The target is a DUF1905 domain-containing protein from Sphingomonadales.

Target sequence: MGGDVSLAETAWEHVGPIWLWRGEGKDGQLSSMSWHFLTIDGEVAEAIRVASSGYSAAWGSVYVEAGIGKTCWRTSVFPSKAIQGYMLPIKASVRKAEKLAEGDVITVRLTLSKGPSR

Starting minibinder: MSKLKRKRTFRKGRAIVEAGKKKGLSPEQVQAHLIAVLMKEAAPEDQIEAIVIIIELIEEYENELAN

All structures and binding effects described here come from computation, not from measurement.

## Round 1: E56T

E56T is predicted to stabilize the complex, and this variant becomes the current lead. On binder helix 3, Thr56 keeps the glutamate's hydrogen bond to target Trp35 and its contact with Met33, though it stops packing against the tryptophan. A neutral side chain may supply that bond at a lower desolvation cost.

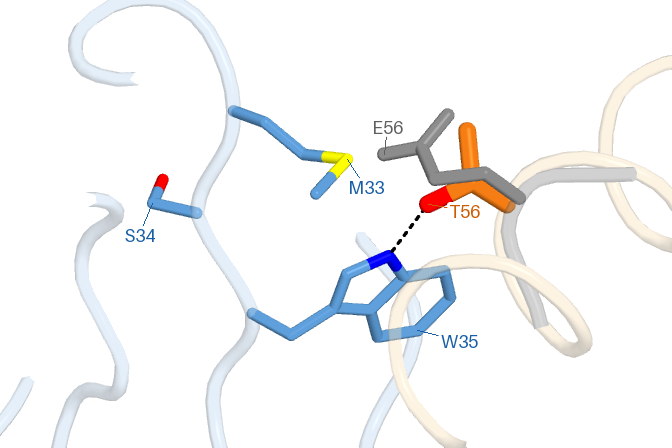
E56T, with the old side chain in gray, the new one in orange and target Met33, Ser34 and Trp35 in blue. Here and below, any dashes link polar atoms that lie close in one sampled model; the text follows the consensus of the predictions, so the two can differ.

## Round 2: E28W/Q47W/E59F

With E28W/Q47W/E59F, predicted binding is much weaker. On binder helix 2, Trp28 spreads over more surface but gives up the glutamate's salt bridge to target Arg74 and backbone hydrogen bond to Tyr63. Trp47 adds target Pro79, while Phe59 stays against target Trp35. The extra aromatic contact may not repay the lost polar interactions.

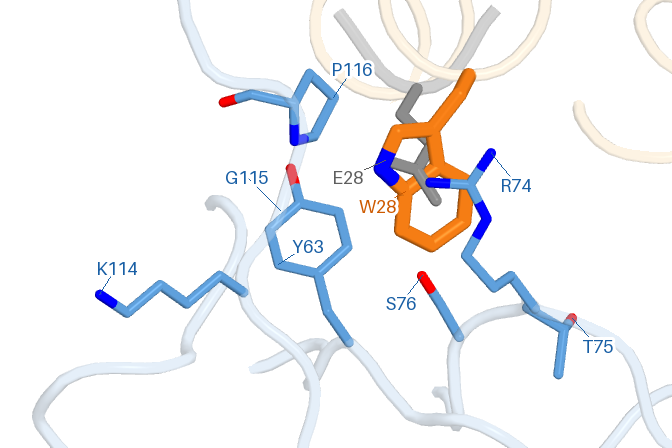
E28W beside target Tyr63, Arg74, Thr75 and Pro116.

## Round 3: Q29I/I51H/T56I

Q29I/I51H/T56I is predicted to destabilize the complex substantially. Binder Ile29 adds contact with target Arg118, but Ile56 cannot hydrogen-bond to target Trp35, and His51 sets a polar ring against target Phe78. Burying that histidine is a plausible cost, though it is not tested alone.

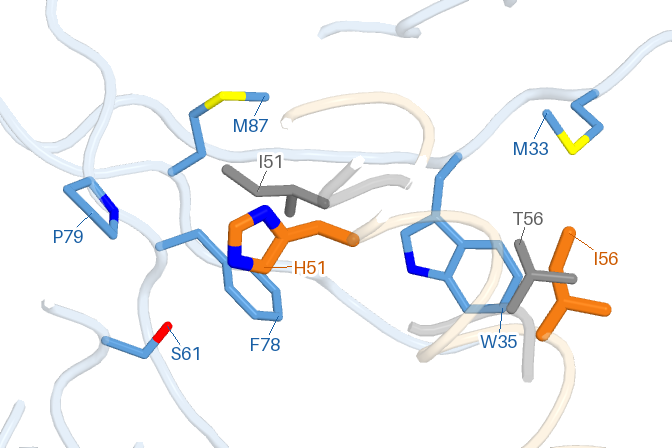
T56I and I51H with target Met33, Trp35, Phe78 and Met87.

## Round 4: A32G/I51R/E59Y

The A32G/I51R/E59Y variant is predicted to bind more weakly. The binder shifts, with Arg51 meeting target Met87 instead of Phe78 and Glu28 leaving target Tyr63. Tyr59 picks up target Met33, while Gly32 remains peripheral. Bringing a charge into a hydrophobic patch may drive the rearrangement.

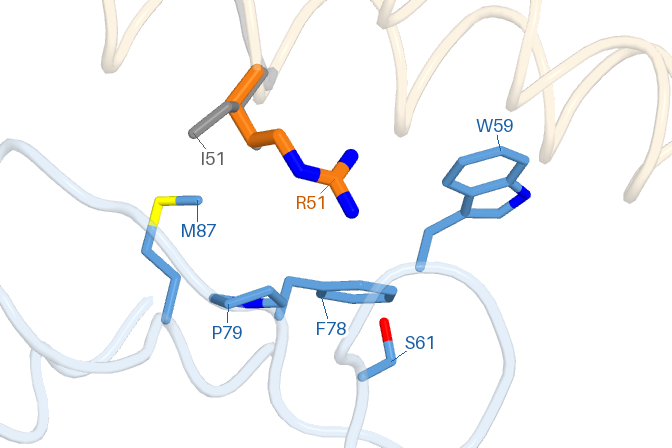
I51R near target Trp59, Phe78 and Met87, with the old binder overlaid on the new pose.

## Round 5: Q47M/I55W/T56S

For Q47M/I55W/T56S, the prediction is a much less stable complex. Binder Trp55 meets the same target residues as isoleucine (Trp35, Phe37, Phe78 and Pro89) and may crowd this pocket. Ser56 loses the hydrogen bond to target Trp35 and the contact with Met33, whereas Met47 still lies against target Trp59.

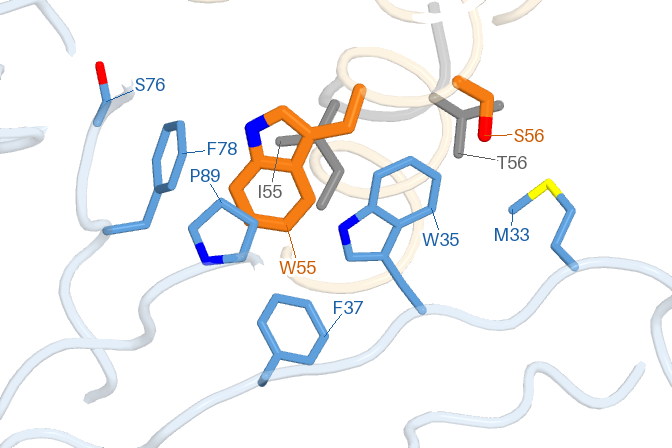
I55W and T56S among target Met33, Trp35, Phe37, Phe78 and Pro89.

## Round 6: R6D/P44N/E49Q

R6D/P44N/E49Q weakens predicted binding. Binder Asp6 and Gln49 both settle against target Leu30, and Asn44 only grazes target Lys81. Meanwhile, position 49 leaves target Trp21 and binder Val52 leaves target Met33, suggesting that the new loop contacts are a poor exchange.

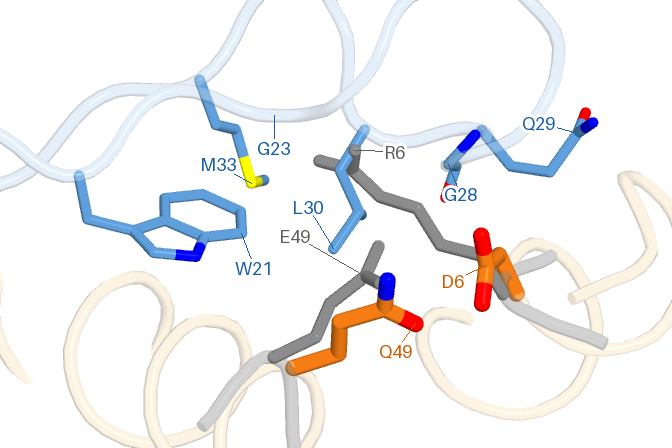
R6D and E49Q near target Trp21, Leu30 and Met33.

## Round 7: I55Y

On its own, I55Y is predicted to destabilize the complex. The tyrosine gains a hydrogen bond to target Thr75 but loses Phe37, and binder Glu28 parts from target Tyr63, as it does in the Trp55 variant. A large ring here seems to disturb the seating of helix 2.

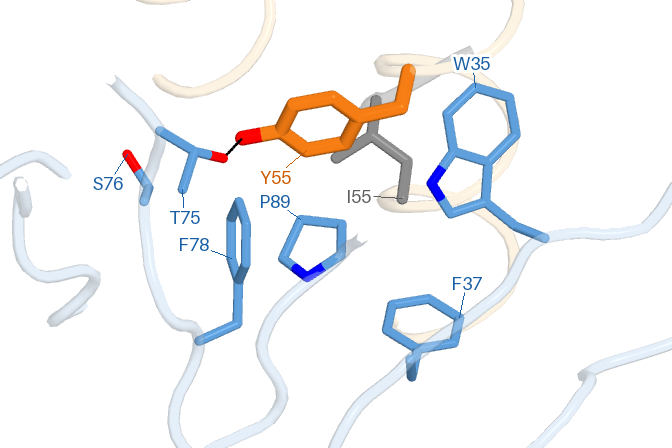
I55Y with target Trp35, Phe37, Thr75, Phe78 and Pro89.

## Round 8: F10I/A36G/I55L

F10I/A36G/I55L is predicted to bind more tightly, so all three mutations join the current lead. Binder Leu55 keeps every pocket contact that isoleucine makes, and Gly36, like alanine, only brushes target Ala58. On helix 1, position 10 trades target Met33 for the target's Gln29 and Leu30, a stretch that binder Arg14, Ile53 and Thr56 now also reach. Either those contacts or a better pocket fit could explain the gain.

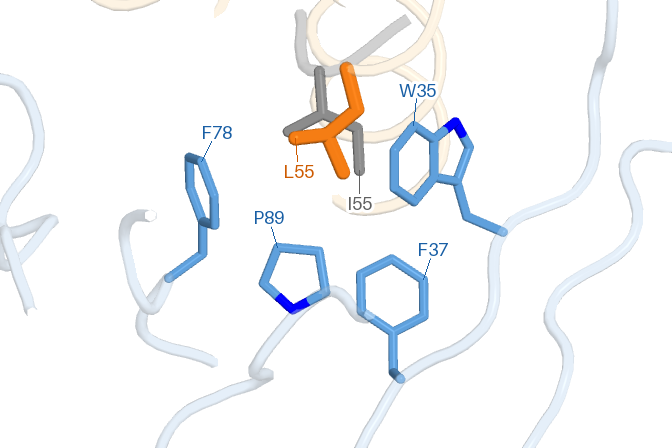
I55L among target Trp35, Phe37, Phe78 and Pro89.

## Round 9: E49W/L55I/T56K

Against the new lead, E49W/L55I/T56K is predicted to bind more weakly. Binder Trp49 adds target Gly23 and Ile55 keeps the pocket contacts. Lys56, however, loses the hydrogen bonds that threonine makes to target Trp35 and the Ser32 backbone, which may account for part of the drop.

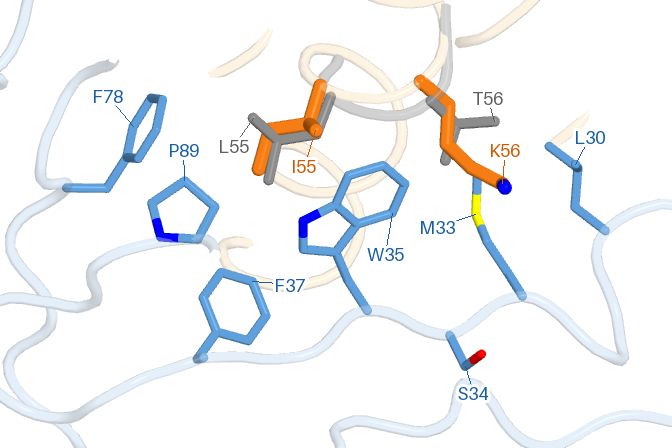
L55I and T56K with target Met33, Trp35, Phe37 and Phe78.

## Round 10: Q31T/A32V/I53R

Q31T/A32V/I53R brings a large predicted loss of stability. Binder Gln31 hydrogen-bonds to target Ser76, which the shorter threonine apparently cannot reach. Arg53 loses target Leu30, helix 1 lets go of target Gln29 and Leu30, and binder Val32 offers little contact in return.

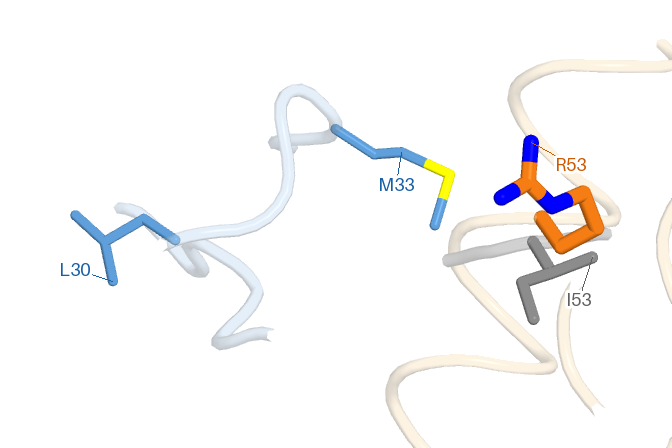
I53R beside target Leu30 and Met33.

## Round 11: A32D

A32D leaves predicted binding about the same and is not kept. Where alanine hardly reaches the target, aspartate hydrogen-bonds to its Tyr63, and binder Glu28 regains its backbone bond to that residue. The cost of desolvating a carboxylate may cancel the benefit.

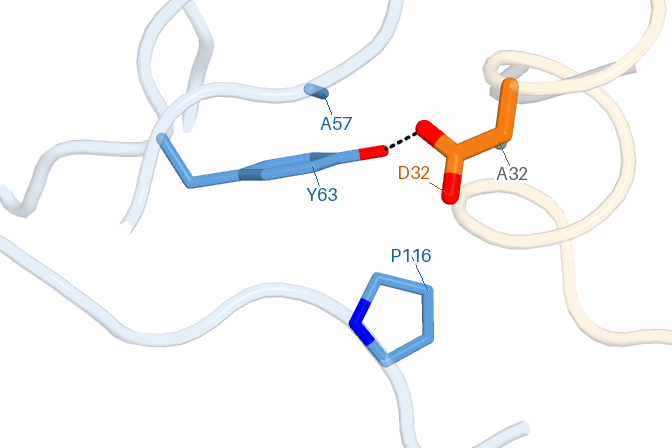
A32D near target Ala57, Tyr63 and Pro116.

## Round 12: Q47H/L55I/E59K

Together, Q47H/L55I/E59K are predicted to destabilize the complex sharply. Binder His47 loses target Trp59, while Ile55 and Lys59 keep their positions' partners. Nearby, binder Val52 leaves target Trp35 and Thr56 leaves target Ser32, so helix 3 may sit less snugly overall.

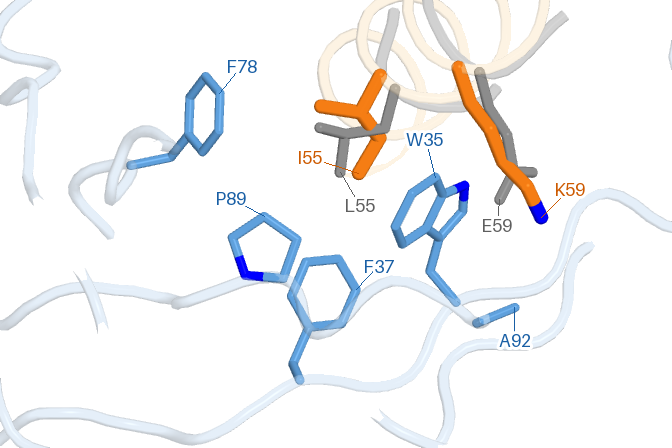
L55I and E59K with target Trp35, Phe37, Phe78 and Ala92.

## Round 13: R14K/K23N/P27T

With R14K/K23N/P27T, the design is predicted to bind more weakly. Binder Lys14 lacks arginine's hydrogen bond to the target Gln29 backbone, and Ile10 loses target Gln29 and Leu30. Binder positions 23 and 27 make no lasting target contact before or after, so any effect of theirs is presumably indirect.

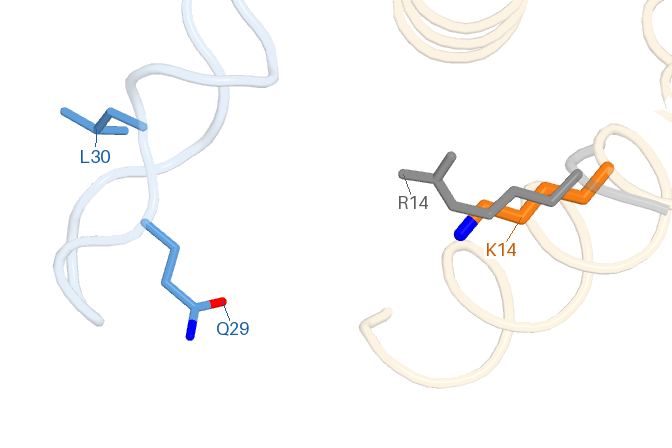
R14K near target Gln29 and Leu30.

## Round 14: K7Q

K7Q is predicted to be roughly neutral, leaving the current lead in place. Binder Lys7 only skims target Asp27 and Gln29, and glutamine still skims Asp27. Binder Ile10 loses target Gln29 at no evident cost.

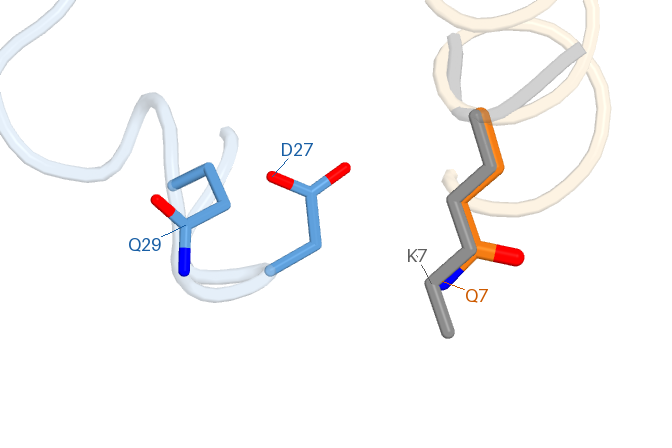
K7Q beside target Asp27 and Gln29.

## Round 15: E49R

Predicted stability hardly moves with E49R, which is not carried forward. Arginine keeps target Trp21 but loses Met33, suggesting that charge matters little here. Binder Ile10, Arg14 and Ile53 also shed contacts with target Gln29 or Leu30, so those losses alone probably do not explain the earlier setbacks.

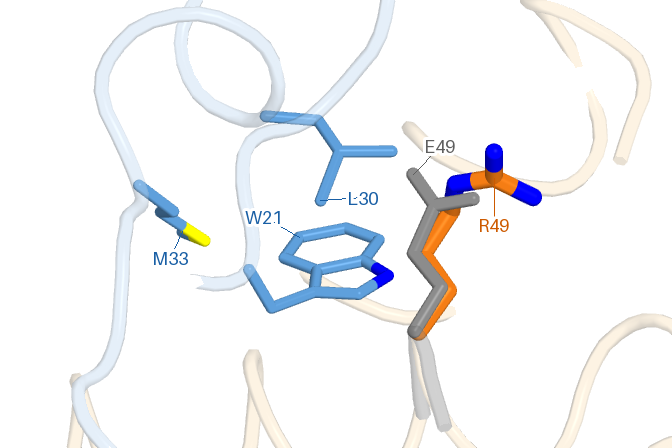
E49R with target Trp21, Leu30 and Met33.

## Round 16: R14K

R14K alone makes no appreciable difference to predicted binding, and the current lead keeps Arg14. This time lysine preserves the hydrogen bond to the target Gln29 backbone. The loss in round 13 therefore likely involves K23N, P27T or the combination.

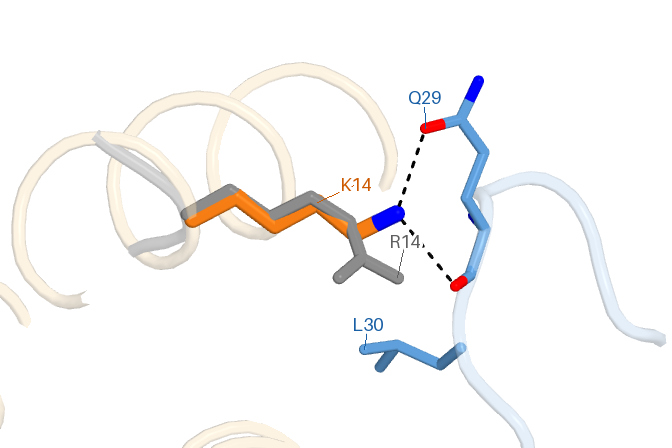
R14K beside target Gln29 and Leu30.

## Round 17: I10R/E49F/L55A

I10R/E49F/L55A is predicted to destabilize the complex. Binder Ala55 retains only target Trp35, losing Phe37, Phe78 and Pro89. Arg10 drops target Gln29, and Phe49 adds target Leu30. An underfilled pocket is the likeliest explanation, although the mutations are not separated.

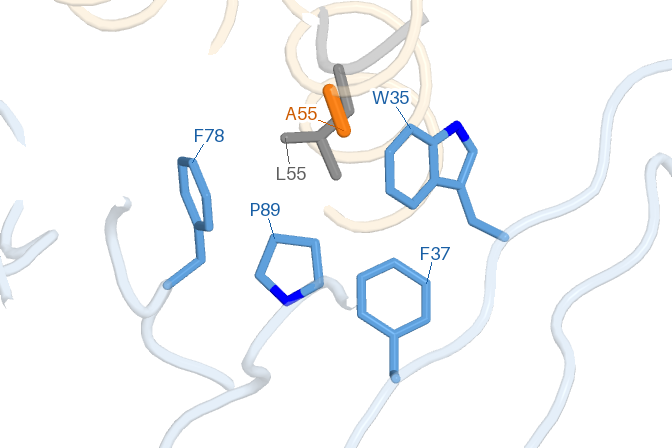
L55A among target Trp35, Phe37, Phe78 and Pro89.

## Round 18: I35L/G36A/T56L

I35L/G36A/T56L is predicted to bind more tightly and becomes the current lead. Binder Leu56 exchanges threonine's hydrogen bonds for hydrophobic packing against target Met33 and Trp35, so those bonds appear dispensable. Leu35 keeps target Ala58 and Phe78, and restoring Ala36 may steady helix 2. Any of the three could contribute.

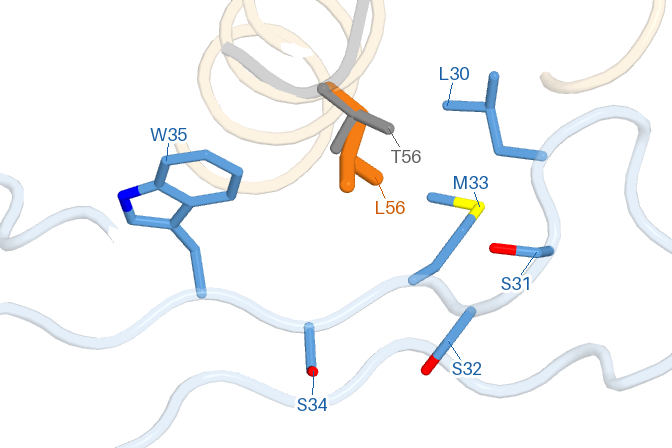
T56L with target Leu30, Ser32, Met33 and Trp35.

## What this target wants

The round 18 design is the best overall. It differs from the start by F10I/I35L/I55L/E56L and is predicted to bind far more tightly.

Final sequence: MSKLKRKRTIRKGRAIVEAGKKKGLSPEQVQAHLLAVLMKEAAPEDQIEAIVIILLLIEEYENELAN

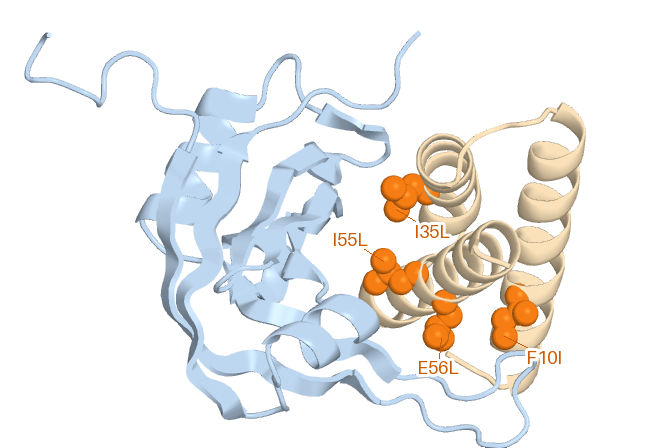
The final complex, with the target in pale blue, the binder in pale orange and side chains that differ from the start as orange spheres.

The predictions favor medium-sized aliphatic side chains against the target's aromatic surface. Binder Leu55 fills the pocket of target Trp35, Phe37, Phe78 and Pro89. Binder Leu35, Met39, Ile48, Ile51 and Val52 extend the packing across target Trp21, Trp59, Phe78 and Met87. At binder position 56, threonine improves on glutamate, and leucine features in the best combination.

On the polar side, the predictions favor keeping binder Glu28 paired with target Arg74 and Gln31 with target Ser76, along with Gln47 against target Trp59, though this evidence comes from combined mutations. Binder positions 7, 14, 32 and 49 each tolerate the single substitution tested.

Tyrosine at binder position 55 is the clearest thing to avoid. Combinations with tryptophan or alanine there, histidine or arginine at 51, or a replacement for Glu59 are also predicted to bind more weakly. Throughout, a side chain's fit appears to matter more than added bulk or an extra hydrogen bond.